# Redesigning a minibinder for an SRPBCC family protein

Let me begin with the starting design, a small helical binder of 63 residues that lay with its second helix across the target, an SRPBCC family protein from a Saprospiraceae bacterium.

The target: MIECSNSIDIQRPLSTVAFYAANPDRAISWYQNIKKVTWLTPRPLQKGSRLLFEARFMGRSMRYTYEVIEYEPKKMLVMEASDGPFPMKTTYRWEQVGPDRTRMTLINAGGNFKWFRKWAIRSMNKANQKDLLQLKRILEAHQRS

The starting binder: MSEEFLKGVLFGDGMNPDRELFLVYVYLEQTGDESLKKALEKIAEEEDSEKKLEFLRKWWESR

Structure prediction before any mutation:
Amino acid sequence: MIECSNSIDIQRPLSTVAFYAANPDRAISWYQNIKKVTWLTPRPLQKGSRLLFEARFMGRSMRYTYEVIEYEPKKMLVMEASDGPFPMKTTYRWEQVGPDRTRMTLINAGGNFKWFRKWAIRSMNKANQKDLLQLKRILEAHQRS
Amino acid sequence: MSEEFLKGVLFGDGMNPDRELFLVYVYLEQTGDESLKKALEKIAEEEDSEKKLEFLRKWWESR
């Protein structure tokens, strides 16, 4: 099993960061490969919620379903992909580190890699950091009082 | 996972080449494709993900 963890500090309040990042309807804005998210269960987000994510590569769609395993608003969200190209658990954590500064941690765990394990981990870490940077850019651009 | 999936990953829009490369490693783990494995071995020490993808695109077209 591989595990990748990436953190970023976002200069916005905890509630702003956590509720934006946890909202599946906002995923397409900061995950660069996700083009559509469909709710398979009713709103609002809670343990047991299921979301169909569609990623596009070369005009073809890859679809996978996330299920919410645990959700503690403003603290933690855990999702598992059961029908994707490989098993993956995604964890978000949020921590207030200043009055207008939030640390978000993105953890991906899953998969067994027989070949190129170190390079696979490095690629996922770099990809995750780019997504976190996009989230930071979006949230800090909405700096209003 | 199909060869169409791999083609889609290699010739995607390039918005996140590191995620594209990660998916190539996933494809190898699920299929055991020996030709892909050998191609990846040739560029294992290349640290630039986009350069790795460029090599793999040429490999794909020469198949």
């Amino acid at each position: 099993m591989i595990e990748c963890s990436n953190s970023i500090d976002i200069q916005r309040p905890l509630s702003t960061v956590a509720f934006y990042a946890a909202n599946p309807d906002r995923a397409i804005s900061w995950y660069q490969n996700i083009k559509k998210v469909t709710w398979l269960t009713p709103r609002p987000l809670q343990k047991g919620s299921r979301l169909l994510f569609e990623a596009r590569f070369m005009g073809r769609s890859m679809r996978y379903t996330y299920e919410v395993i645990e959700y503690e608003p403003k603290k933690m969200l855990v999702m598992e992909a059961s029908d994707g190209p490989f098993p993956m658990k995604t964890t978000y954590r949020w921590e207030q580190v200043g009055p207008d500064r939030t640390r978000m941690t993105l953890i991906n765990a899953g998969g067994n890699f027989k070949w190129f394990r170190k390079w696979a981990i490095r690629s996922m870490n770099k990809a995750n950091q780019k997504d976190l940077l996009q989230l930071k850019r979006i949230l800090e651009a909405h700096q209003r009082s | 996972m199909s060869e169409e999936f791999l083609k889609g990953v290699l010739f995607g829009d390039g918005m996140n080449p590191d995620r594209e490369l990660f998916l190539v490693y996933v494809y190898l783990e699920q299929t055991g494709d020996e030709s892909l494995k050998k191609a990846l071995e040739k560029i294992a020490e290349e640290e630039d993900s986009e350069k790795k993808l460029e090599f793999l695109r040429k490999w794909w077209e020469s198949r």

Everything you will hear about structure and binding was predicted in silico, not measured.

On that second helix, Phe22, Tyr25 and Val26 met a hydrophobic surface around the target's Phe86, Phe113 and Ala120, while Arg19 formed a salt bridge with the target's Asp131. The first helix touched the target's Met58 and Met62, and the third lay against the target's Trp115 and Phe116.

In each round, a script changed the best design so far, which I'll call the reference. I'll always say when a residue is the target's; the others are the binder's.

## 1. Lys7 to Met

Following the change of Lys7 to Met, predicted binding was about the same. The lysine had rested against the target's Met58, and methionine only grazed it, so a greasier side chain brought no extra packing. The starting design remained the reference.

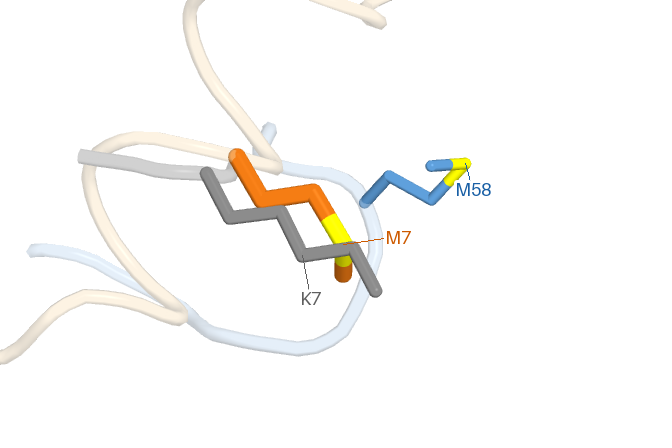
Lys7 to Met beside the target's Met58, with the old side chain gray, the new one orange and target residues blue. Only one of the repeated predictions is pictured each time, with dashes for its possible hydrogen bonds; the text counts only contacts that most of the models share.

## 2. Phe22 to Arg, Glu29 to Asp

Next came Phe22 to Arg with Glu29 to Asp, a large predicted regression that was dropped. Arginine hydrogen-bonded to the backbone of the target's Gly110 but lost the target's Ile2, Phe113 and Ala120. Asp29 kept its hydrogen bond to the backbone of the target's Lys114. I suspect the charge among hydrophobic neighbors, though the changes were not separated.

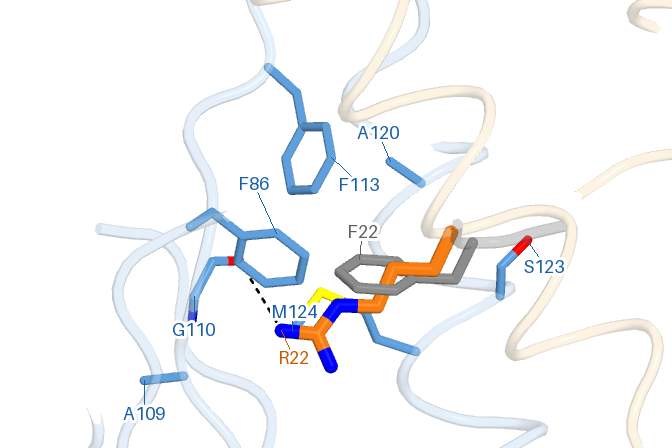
Phe22 to Arg among the target's Phe86, Gly110, Phe113, Ala120 and Met124.

## 3. Asp18 to Glu

In terms of predicted binding, Asp18 to Glu was neither a gain nor a loss. The longer acid still touched the target's Lys126 and Ala127, and added a salt bridge to the target's Lys130. Such pairs often earn little when water competes for them, which may apply here. Asp18 stayed.

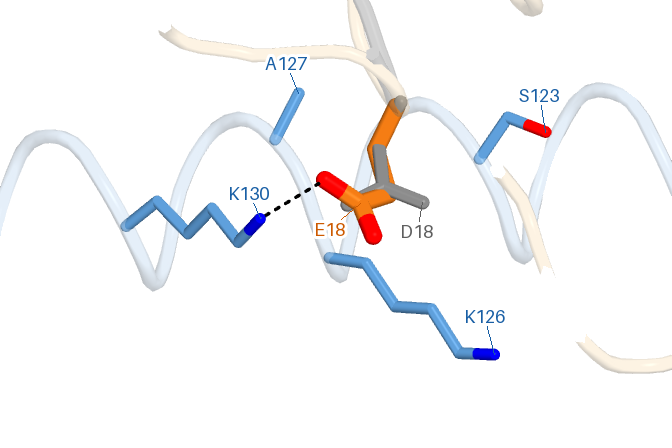
Asp18 to Glu near the target's Ser123, Lys126, Ala127 and Lys130.

## 4. Val26 to Tyr

Val26 to Tyr was predicted to enhance affinity, and it became the reference. Tyrosine had the same partners as valine, the target's Phe86 and Phe113, and Leu23 now reached the target's Phe86 too. A broad ring probably covered this aromatic patch more fully, outweighing the loss of Glu4's salt bridge and a hydrogen bond from Gln30.

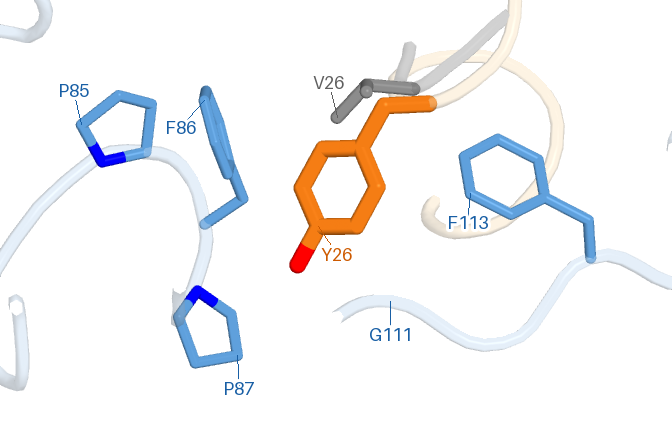
Val26 to Tyr with the target's Pro85, Phe86, Pro87, Gly111 and Phe113.

## 5. Ser49 to Lys

With Ser49 changed to Lys, the complex showed severely impaired binding in the model. Serine, on the fourth helix, had only brushed the target's Lys126, whereas lysine brought a second positive charge close to it. Repulsion is the likely explanation, even at this fringe of the interface. We kept the serine.

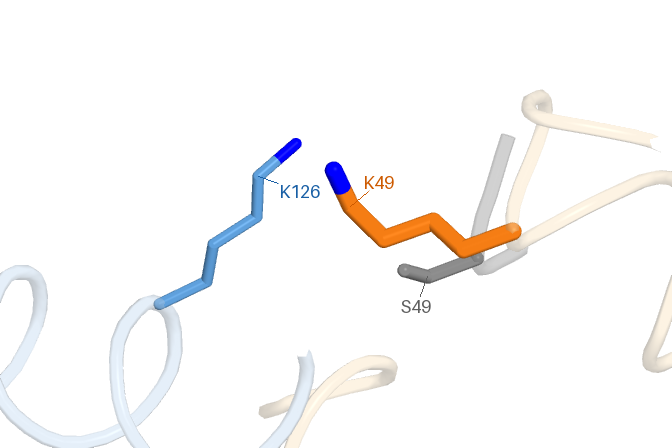
Ser49 to Lys near the target's Lys126.

## 6. Asn16 to Gln, Glu29 to Lys

Asn16 to Gln with Glu29 to Lys fell far behind the reference in predicted binding and was discarded. Asn16 had hydrogen-bonded to the target's Asp131 and Ala127, and Glu29 to the backbone of the target's Lys114 and Trp115. The variant could not be placed reliably. Lysine would suit those backbone amides poorly, but either change might be responsible.

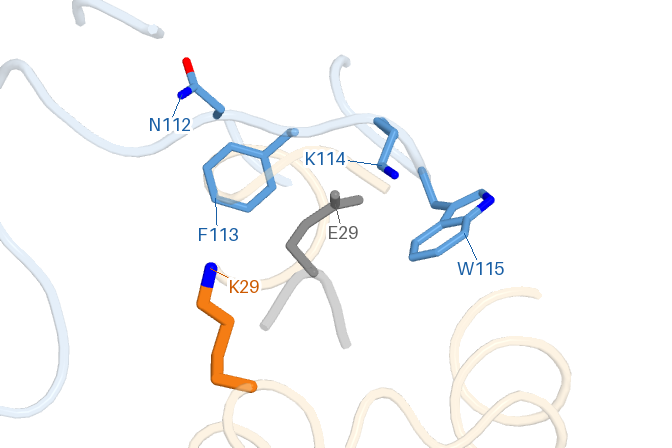
Glu29 to Lys, with the variant laid onto the earlier design's pose, beside the target's Asn112, Phe113, Lys114 and Trp115.

## 7. Phe22 to Trp, Lys37 to Met

As for Phe22 to Trp with Lys37 to Met, predicted binding stayed about level, and so the reference stood. Tryptophan kept most of phenylalanine's partners, trading the target's Ile2 for the target's Gly110 and Gly111. Residue 37 moved from the target's Trp115 to the target's Phe116, and Tyr25 lost much of its packing. A tie like this can conceal opposing effects.

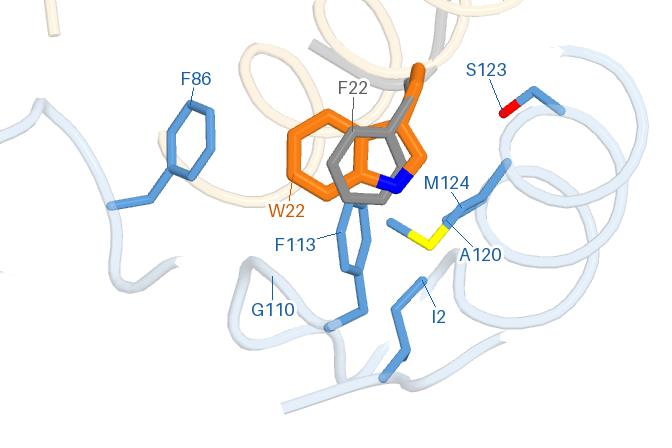
Phe22 to Trp among the target's Ile2, Phe86, Gly110, Phe113, Ala120 and Met124.

## 8. Lys37 to Met

Lys37 to Met on its own reduced predicted affinity and was left behind. Again the side chain abandoned the target's Trp115 for the target's Phe116, and again Tyr25 lost the target's Phe113, Phe116 and Ala120. Since the previous pair broke even, Trp22 appears to have offset this cost.

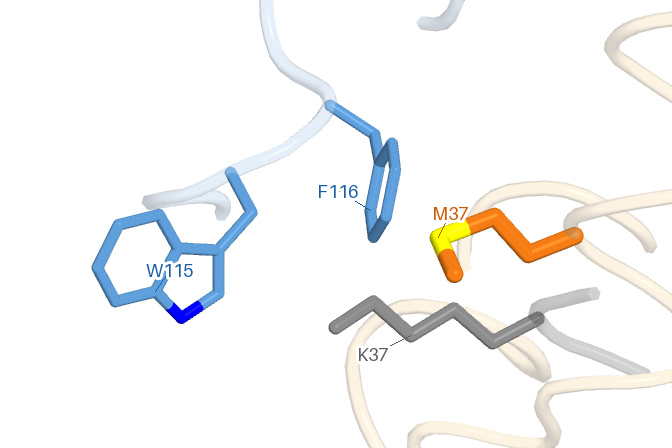
Lys37 to Met beside the target's Trp115 and Phe116.

## 9. Met15 to Lys, Phe22 to Trp

After Met15 to Lys and Phe22 to Trp, modelled binding was weaker, and neither change was kept. Tryptophan reached the target's Met88. Residue 15 retained its backbone hydrogen bond to the target's Lys130 but stopped touching the target's Gln32. Given tryptophan's earlier showing, I lean toward Lys15 as the cause, though it was never tested alone.

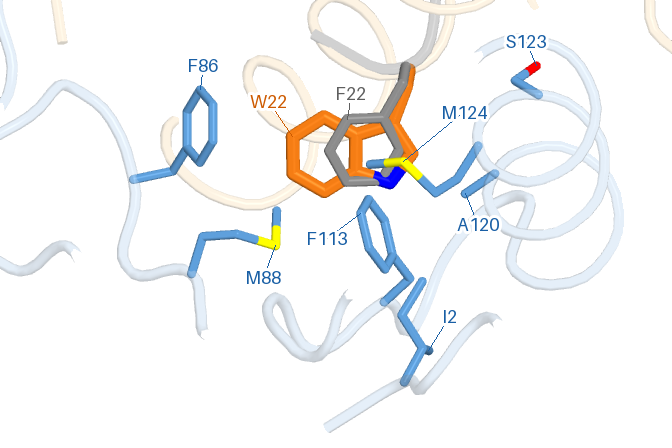
Phe22 to Trp with the target's Phe86, Met88, Phe113, Ala120 and Met124.

## 10. Lys37 to Glu

Lys37 to Glu was a computed regression, so lysine stayed. Like methionine, glutamate shifted to the target's Phe116, and Leu28 also lost the target's Trp115. A lysine can lay its chain along a tryptophan ring and offer it a positive charge, which may explain why both a neutral and an acidic replacement fell short.

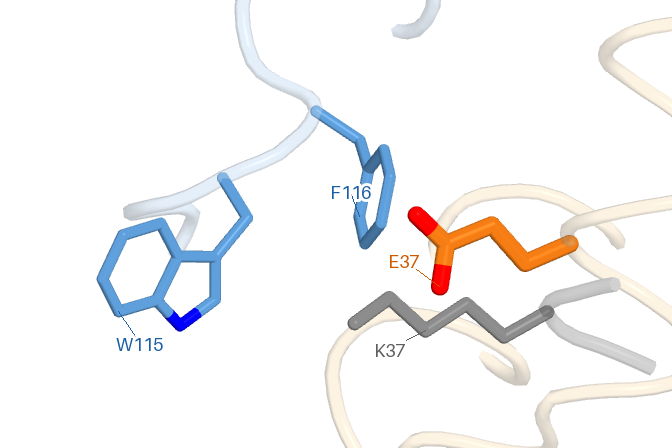
Lys37 to Glu beside the target's Trp115 and Phe116.

## 11. Leu28 to Arg

For predicted binding, Leu28 to Arg made little difference and was not adopted. Arginine gave up the target's Trp115 but held the target's Phe116, presumably using its hydrocarbon stem. Glu29 gained a hydrogen bond to the backbone of the target's Phe116, which may have compensated.

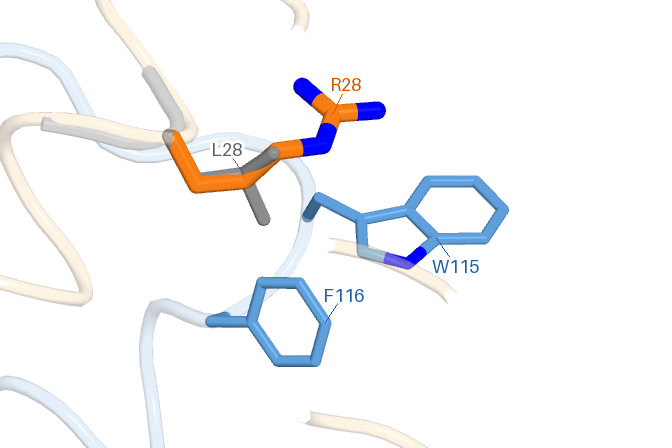
Leu28 to Arg next to the target's Trp115 and Phe116.

## 12. Leu40 to Lys

Leu40 to Lys sharply lowered predicted affinity and was rejected. Leucine had sat against the target's Phe116, and with lysine there was no trustworthy pose to inspect. My inference is that a charge disrupted hydrophobic packing, either against the target or between the binder's own helices.

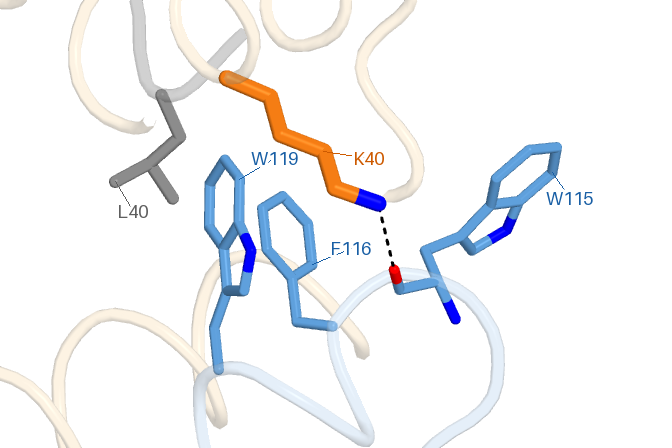
Leu40 to Lys near the target's Trp115, Phe116 and Trp119.

## 13. Phe22 to Met, Leu28 to Phe

Following Phe22 to Met and Leu28 to Phe, predicted binding was impaired, and the reference held. Phe28 preserved leucine's contacts, but Met22 reached only the target's Phe86 and Met124, just as arginine had. This suggests position 22 needed a broad ring as well as hydrophobicity, although Phe28 may share the cost.

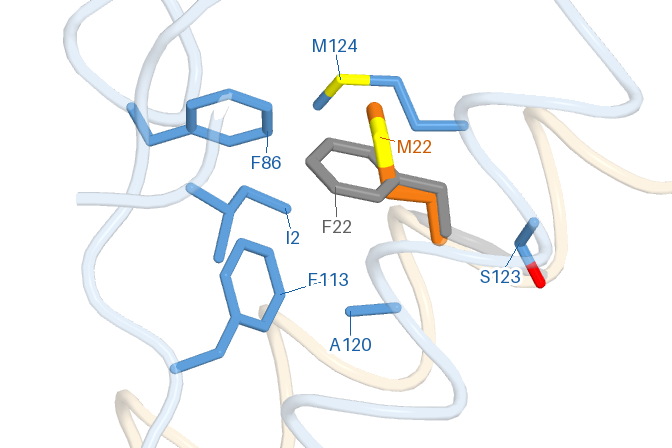
Phe22 to Met among the target's Ile2, Phe86, Phe113, Ala120 and Met124.

## 14. Phe22 to Trp, Ala44 to Lys

Phe22 to Trp with Ala44 to Lys was a predicted improvement, and this design became the reference. Tryptophan spanned the target's Phe86, Met88, Phe113, Ala120 and Met124. Residue 44, in a loop, kept its backbone hydrogen bond to the target's Trp119, and its longer side chain now lay against the target's Phe116 and Trp119. Tyr26 also gained the target's Pro87 and Gly111. Both changes plausibly helped, but I cannot divide the credit.

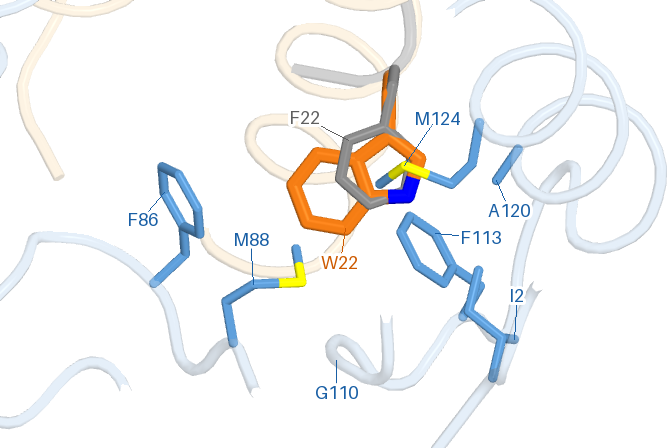
Phe22 to Trp surrounded by the target's Phe86, Met88, Phe113, Ala120 and Met124.

## 15. Phe5 to Tyr, Lys37 to Met

In the predictions, Phe5 to Tyr with Lys37 to Met was a step backward, and we set it aside. Tyrosine scarcely reached the target's Met62 and Pro85, where phenylalanine had nestled, and Met37 again left the target's Trp115. Because Met37 had been costly alone, we cannot pin this on the added hydroxyl.

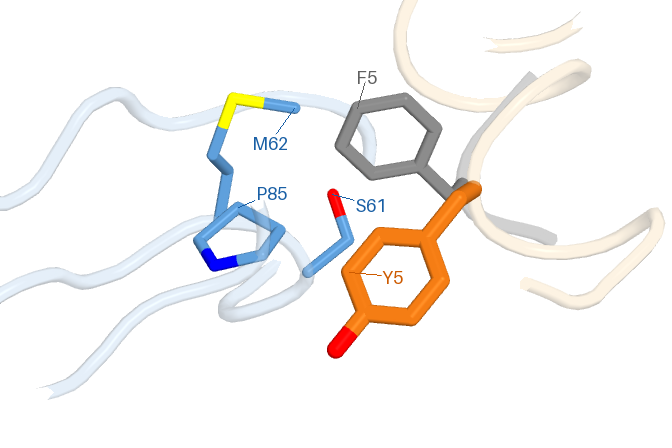
Phe5 to Tyr near the target's Ser61, Met62 and Pro85.

## 16. Lys37 to Ile

Lys37 to Ile weakened computed affinity, leaving the reference in place. Isoleucine also exchanged the target's Trp115 for the target's Phe116, and Tyr25 slipped off the target's Phe113. Flexible, branched and acidic replacements had now all made that exchange, strengthening the case for a specific lysine–tryptophan pairing.

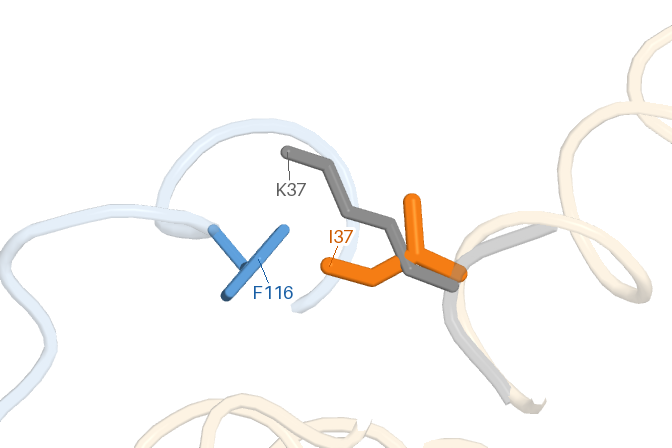
Lys37 to Ile beside the target's Phe116, with the old binder laid onto the new pose.

## 17. Leu28 to Gly, Glu29 to Asp

With Leu28 to Gly and Glu29 to Asp, the complex was predicted to bind less well, so both were dropped. Aspartate reproduced glutamate's contacts, while glycine lost the target's Trp115 and Phe116 entirely. Glycine also tends to loosen helices, making it the likelier cause, though not an isolated one.

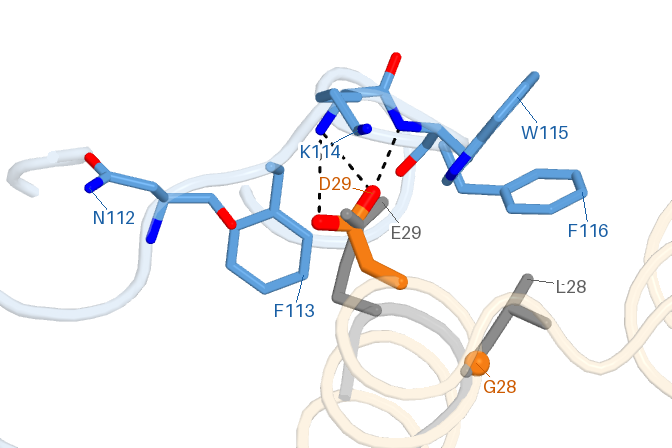
Leu28 to Gly and Glu29 to Asp along the target's Asn112, Phe113, Lys114, Trp115 and Phe116.

## 18. Glu45 to Asp

Glu45 to Asp gave no real change in predicted binding, and the reference stood. Neither acid made lasting contact with the target from this loop, so shortening it probably had little to disturb.

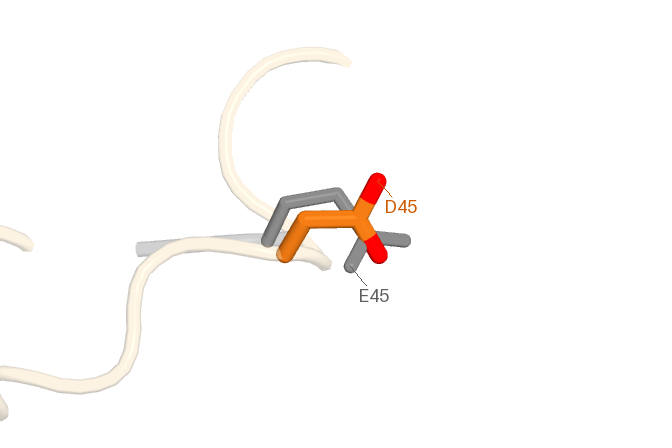
Glu45 to Asp, with no target residue close enough to be drawn.

## What this target wants from a binder

The best design came from round 14 and carried Phe22 to Trp, Val26 to Tyr and Ala44 to Lys. Its predicted binding was far better than the start's, with a confidently modelled interface.

Its sequence: MSEEFLKGVLFGDGMNPDRELWLVYYYLEQTGDESLKKALEKIKEEEDSEKKLEFLRKWWESR

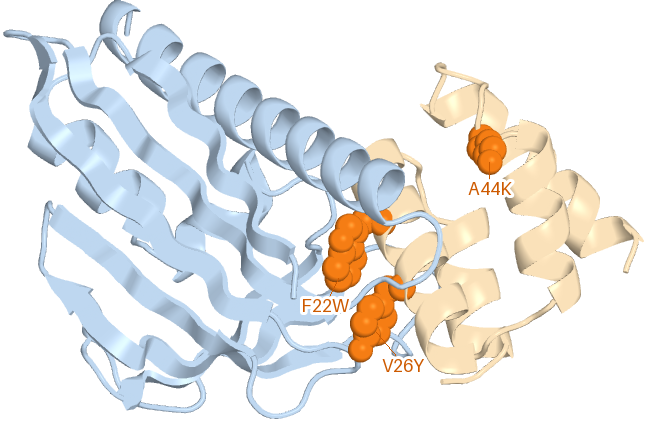
The whole final complex, with the target pale blue, the binder pale orange and side chains that differ from the start as orange spheres.

So what did the predictions favor? At the center, they favored large aromatic side chains at 22 and 26, against the target's Phe86 and Phe113. Beside these, the best design used Tyr25, Leu28 and Leu40 to cover the target's Phe116, with Lys37 on the target's Trp115 and Lys44 on the target's Trp119. Position 28 tolerated arginine, so its bulk may have mattered more than its chemistry.

Around this core, the favored designs kept an acid at 29 for the target's loop backbone, and Asn16 and Arg19 for the target's Asp131, though none of these was tested alone. The changes tried at 7, 18 and 45 mattered little.

The predictions argued against replacing Lys37, putting lysine at 40, or bringing a positive charge near the target's Lys126 from position 49. More tentatively, since the evidence came from paired changes, they disfavored a non-aromatic residue at 22, glycine at 28, and lysine at 15 or 29.